Researcher: The target is 2'-5' RNA ligase from Pedobacter, with this sequence: MSKVYSIAIYPDISIMKKVKAMKDELASFTGWFGSRNSKAHVTICECNAVGERELLGIKSLLQKLCATESALNLTFDHIGIYENKVNGVVCLLPNKESENMLKPLMKRIRKSMKVKLVPGSSNPHITIGRKLNNEQLSLARELFINTEVSLNFICDRIVLRVREDQTQFAVIDEFVFQGKPLMPIDEQLSMF

The starting minibinder is: MSVREQLESVARRLAKKGFTEEIAMRFIAHLAGRLARDPEEARKELAEARKELKKEIKKEEKKQ

The predicted pose of the binder on its target:
């Protein structure tokens, strides 16, 4: 039994419902595709099974990092469609301001991980579907190319998730952004 | 773009991608319901899109 760990951002429930509706609509014409049944999320990084000591270390690093992170006001406002024969992808993409906030956050989190990460995209996105063949992708393009979206939420935490074998990810921990100062308090006070 | 122009453009693109009339029309009917103001407009525009789809399918078959 091998475990996969994921660090991710969940949008609020209203956005999850909207993304679910988009997945349901697409599937009604294409049938099954990858991520068909997953909840909307932004994946920050994944790693393969680690020992309990390494997992506790990851949780400690995430707690420390999140203590100084501030909440982000994010907007995902357009759809990306990417062809790769049998591995087509349809996803929601952030506007430029949100991308500029998310990329550094994702980089800080990835850099804090002291374990080998699964290769993945550094571009933040919310997957609607993946593993779409050319026919499925053609329908997705027609369904979504003129769809206007504006999905806004406050990102104030990250989640640690785990899955075993081919199950869906389950949340096992949550780290709230607390926005604490990076400088020690006595250094801040000395600047009066 | 008008509802007619949108549905006819979809019909042409689906025909060029090799979709059958049956599959393309099921998809176009879905879009007509979303785009049209009422069911009568949807029915009218769907009929026009079917004509365009059939024309385009025949055109693509001649390219074989």

Modeller: All structures and outcomes here are computed predictions, not measurements.

Researcher: What happens if binder phenylalanine 19 goes to tyrosine and leucine 31 to lysine?

Modeller: That gives a large predicted loss. Phe19, in a loop, originally rests against the target's Glu135, Ser138 and Leu139, while Leu31 on helix 2 grazes target Leu143. The candidate has no reliable pose, so neither substitution can be singled out.

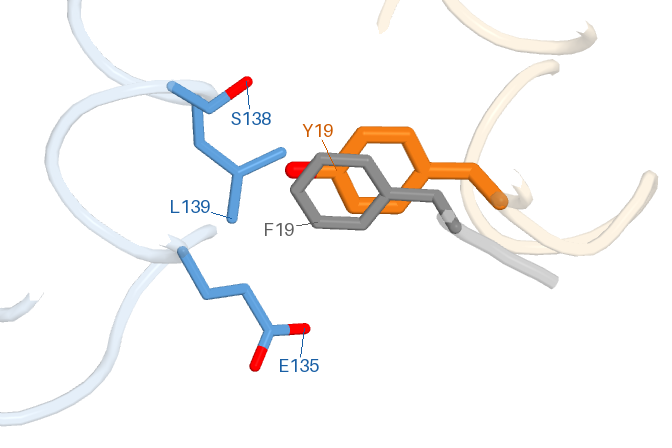
Phenylalanine 19 to tyrosine beside target Glu135, Ser138 and Leu139, with the old side chain gray, the new one orange and target residues blue. The close-ups each come from a single predicted structure, whose polar contacts are dashed; the description keeps to bonds found in a majority of the models.

Researcher: And phenylalanine 19 to histidine alone?

Modeller: Predicted affinity decreases. His19 still lies against the target's Glu135 and Leu139 and hydrogen-bonds to its Ser138, which binder Lys17 now touches. However, binder Arg34 loses its hydrogen bond to the backbone of target Leu143, which may outweigh those additions.

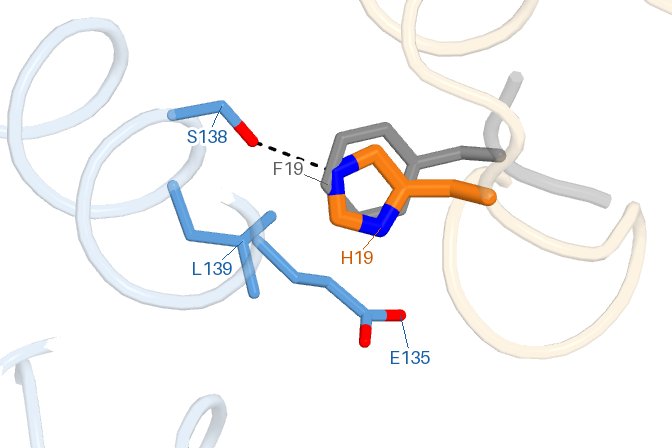
Phenylalanine 19 to histidine, with target Glu135, Ser138 and Leu139.

Researcher: What about histidine 30 to isoleucine with leucine 31 to lysine?

Modeller: The pair underperforms in silico, and its placement is uncertain. His30, on helix 2, sits against the target's Glu25 and Phe29 and hydrogen-bonds to that glutamate. Isoleucine cannot make this bond, though the lysine could also be responsible.

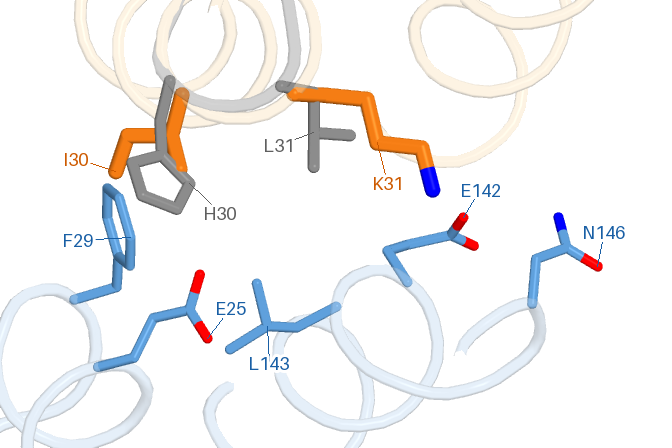
Histidine 30 to isoleucine and leucine 31 to lysine, overlaid on the earlier pose near target Glu25, Phe29, Glu142, Leu143 and Asn146.

Researcher: Phenylalanine 27 to alanine, plus arginine 34 to methionine?

Modeller: The calculation strongly disfavors them and finds no dependable pose. In the baseline's helix 2, Phe27 covers the target's Phe29, Leu139, Glu142 and Leu143, while Arg34 forms a salt bridge with target Glu25 besides its backbone bond. Nonpolar surface and charge disappear together, and either could matter.

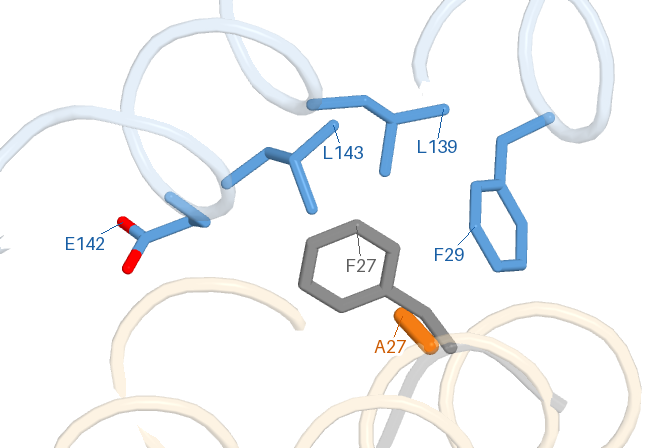
Phenylalanine 27 to alanine, overlaid on the earlier pose near target Phe29, Leu139, Glu142 and Leu143.

Researcher: How about isoleucine 23 to methionine and phenylalanine 27 to valine?

Modeller: This is a predicted gain and becomes the baseline. Ile23, on helix 2, has no steady target contact, but the longer Met23 just reaches the target's Phe29 and Leu139. Val27 keeps only the Phe29 contact, and binder Gln6 gains a hydrogen bond to target Asn146. The smaller valine may let the helices settle differently, but the credit belongs to the pair.

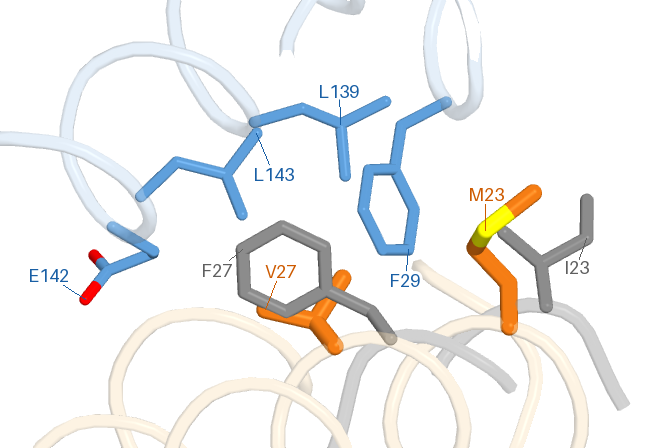
Phenylalanine 27 to valine and isoleucine 23 to methionine, with target Phe29, Leu139, Glu142 and Leu143.

Researcher: What does phenylalanine 19 to histidine do on this baseline?

Modeller: Here predicted affinity increases, so His19 is carried forward. As before, it lies against the target's Glu135 and Leu139 and hydrogen-bonds to its Ser138, which binder Lys17 also touches. This time Arg34 keeps its backbone bond. A polar ring plausibly suits this partly polar patch, provided the rest of the interface holds.

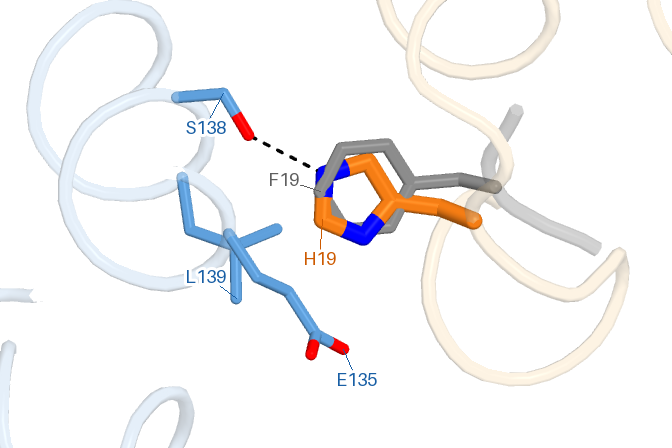
Phenylalanine 19 to histidine, with target Glu135, Ser138 and Leu139.

Researcher: And leucine 31 to histidine?

Modeller: It is predicted to be strongly deleterious. Leu31 only brushes the target's Glu142 and Leu143, whereas His31 bonds to the backbone of the first and presses against the second. Binder Val27 also reaches target Glu142, but Val10, Lys17 and His30 lose packing against the target's Glu142, Ser138 and Glu25, respectively. The new bond seems to come at the expense of the wider fit.

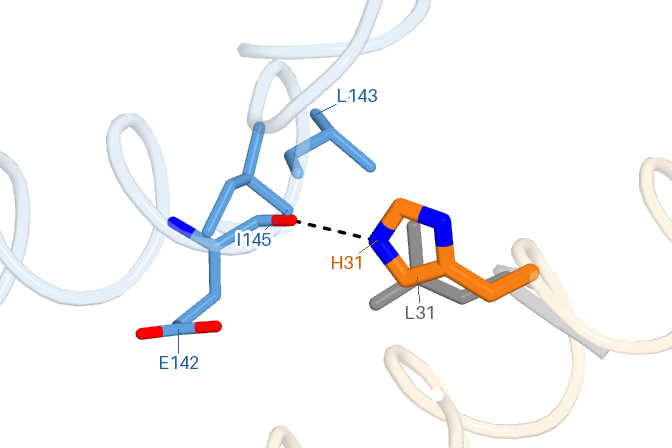
Leucine 31 to histidine, with target Glu142, Leu143 and Ile145.

Researcher: Serine 9 to glycine together with alanine 15 to valine?

Modeller: They outperform the baseline in silico, and both are kept. These helix 1 positions make no steady target contact before or after, and binder His30 loses a contact with target Leu143. The contacts do not explain this result.

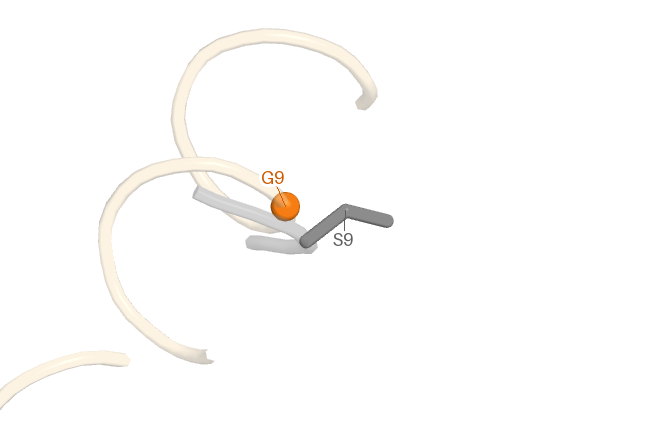
Serine 9 to glycine, with no target residue close enough to draw.

Researcher: What about arginine 34 to glutamate?

Modeller: Predicted affinity decreases sharply, and the pose becomes unreliable. Arg34 pairs with the target's Glu25 and donates a hydrogen bond to its Leu143 backbone. Glutamate can do neither, and its negative charge probably repels Glu25.

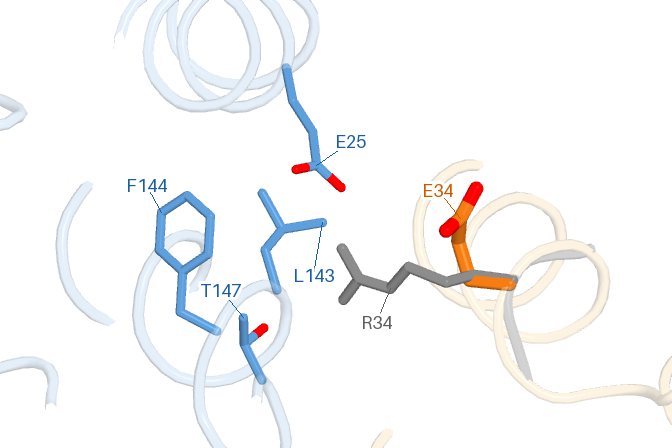
Arginine 34 to glutamate, overlaid on the earlier pose near target Glu25, Leu143, Phe144 and Thr147.

Researcher: Arginine 26 to serine with histidine 30 to asparagine?

Modeller: A large predicted loss follows, with no trustworthy placement. Arg26, on helix 2, hydrogen-bonds to the backbone of target Ser28 and, like His30, lies against target Phe29. The smaller replacements may leave that ring uncovered or miss the bonds to the target's Ser28 and Glu25, though their effects cannot be separated.

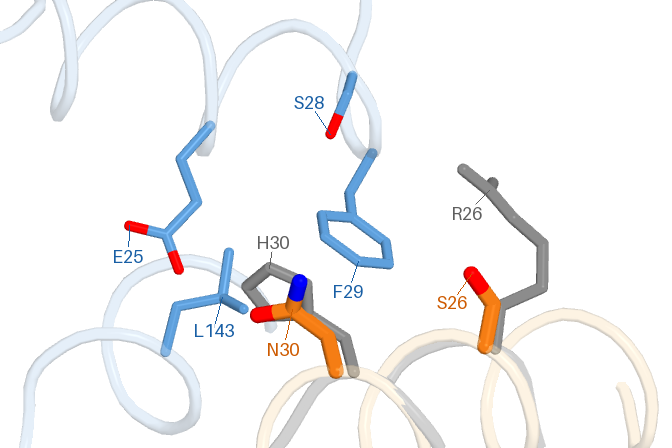
Arginine 26 to serine and histidine 30 to asparagine, overlaid on the earlier pose near target Glu25, Ser28, Phe29 and Leu143.

Researcher: How do valine 10 to histidine and leucine 31 to arginine fare?

Modeller: They underperform badly in silico. Val10 on helix 1 and Leu31 both touch target Glu142 in the baseline. Larger polar side chains might crowd it, but the candidate's pose is too uncertain to tell.

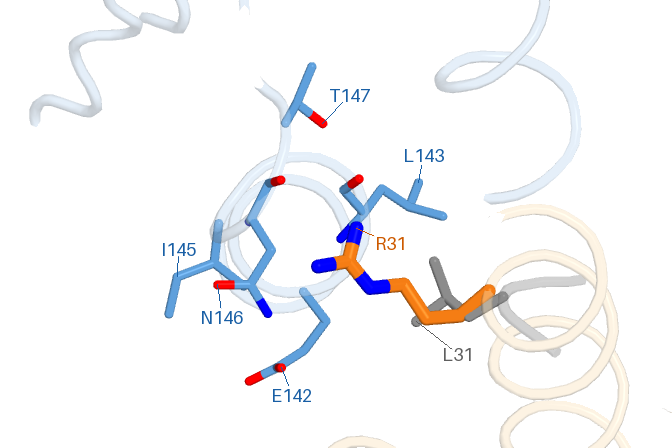
Leucine 31 to arginine, overlaid on the earlier pose near target Glu142, Leu143, Ile145, Asn146 and Thr147.

Researcher: And leucine 31 to arginine by itself?

Modeller: That alone produces a large predicted loss. Arg31 trades leucine's light contacts for a hydrogen bond to the backbone of target Glu142. Binder His30 regains target Leu143, but Arg34 loses its salt bridge to target Glu25. As with histidine, a polar residue here appears to disturb more valuable contacts.

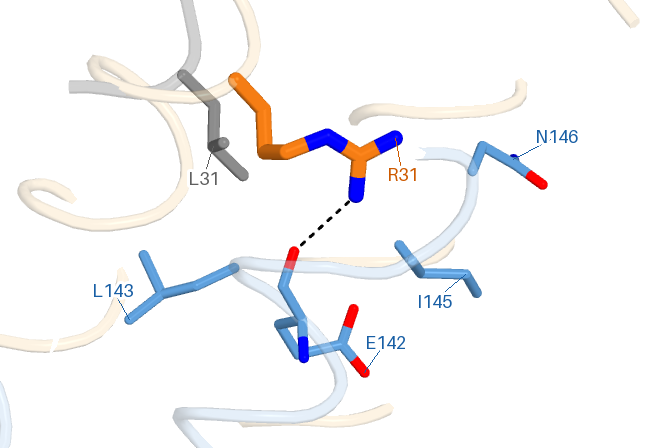
Leucine 31 to arginine, with target Glu142, Leu143, Ile145 and Asn146.

Researcher: Arginine 13 to methionine?

Modeller: It is heavily disfavored by the calculation, leaving no credible pose. Arg13, on helix 1, lies along target Glu142 and forms a salt bridge with it. Methionine offers a long chain without the charge, which suggests that the charge matters.

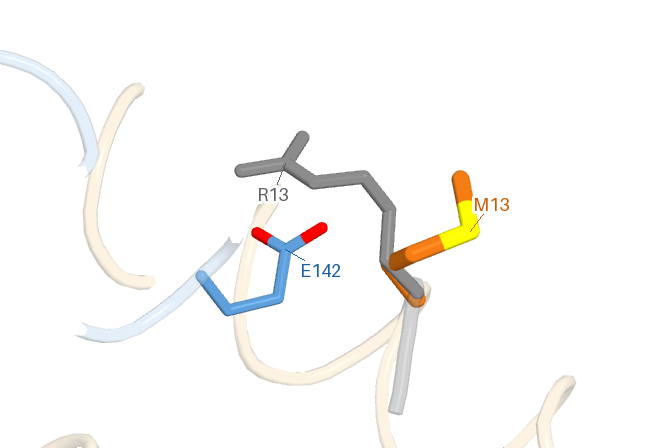
Arginine 13 to methionine, with target Glu142.

Researcher: What if valine 27 goes to tyrosine?

Modeller: Predicted affinity decreases greatly. Val27 touches only target Phe29, while Tyr27 also reaches the target's Leu139, Glu142 and Leu143 and bonds to the Leu139 backbone. Binder Met23, however, loses its contact with target Phe29. Despite its added contacts, the ring may crowd the methionine.

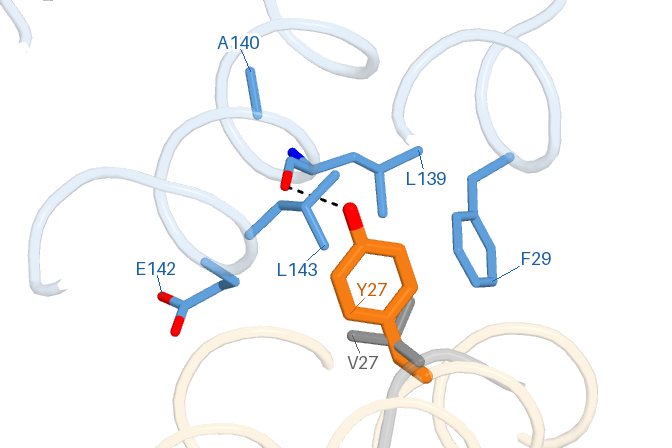
Valine 27 to tyrosine, with target Phe29, Leu139, Ala140, Glu142 and Leu143.

Researcher: And histidine 30 to glutamine with arginine 34 to tyrosine?

Modeller: The combination is predicted to be highly deleterious. The binder shifts to a different pose, with Gln30 against target Met101 and Tyr34 against the target's Glu97 and Met101. Both original residues engage target Glu25, so replacing them together probably releases that anchor.

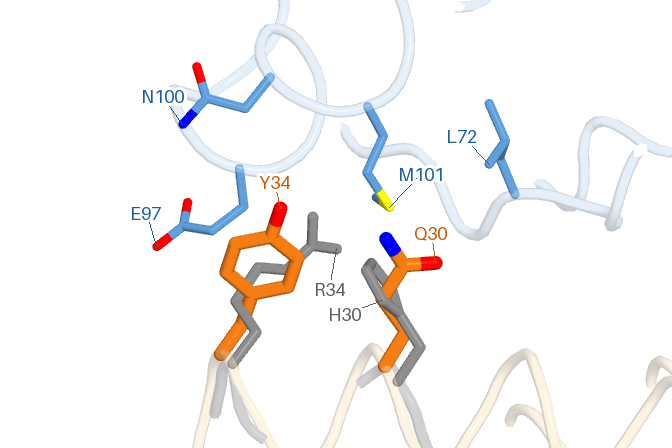
Arginine 34 to tyrosine and histidine 30 to glutamine, with the old binder overlaid on the new pose near target Leu72, Glu97, Asn100 and Met101.

Researcher: Which design is best overall?

Modeller: The baseline carrying Gly9, Val15, His19, Met23 and Val27 far outperforms the start in silico, with a confidently predicted interface. Its sequence is: MSVREQLEGVARRLVKKGHTEEMAMRVIAHLAGRLARDPEEARKELAEARKELKKEIKKEEKKQ

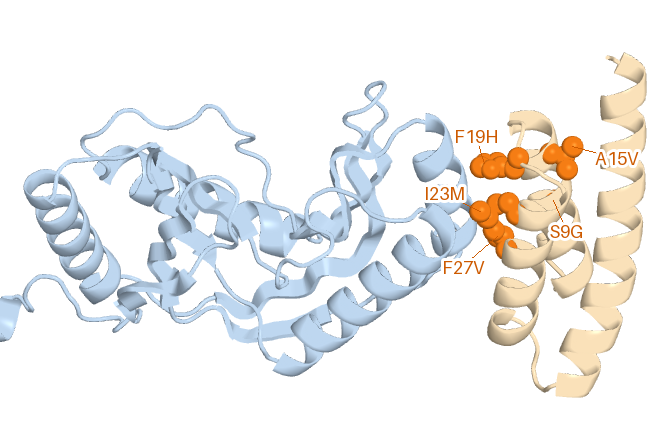
The final complex, with the target pale blue, the binder pale orange and side chains that differ from the start as orange spheres.

Researcher: So what does this target want from a binder?

Modeller: The predictions favor a nonpolar center flanked by positive charges. Binder Arg13 pairs with target Glu142, supported by packing from Val10 and Leu14, while binder Arg34 and His30 hold target Glu25. Between them, flexible Met23 and compact Val27 together cover the target's Phe29 and Leu139, and binder Arg26 bonds to the target's Ser28 backbone. At the edges, binder Gln6 bonds to target Asn146, and His19 and Lys17 meet target Ser138, although histidine is favored only after positions 23 and 27 change.

The calculations argue against removing the positive charge at 13 or 34, placing tyrosine at 27, or swapping Leu31 for histidine or arginine. They tend to disfavor a new hydrogen bond when established contacts are lost in exchange.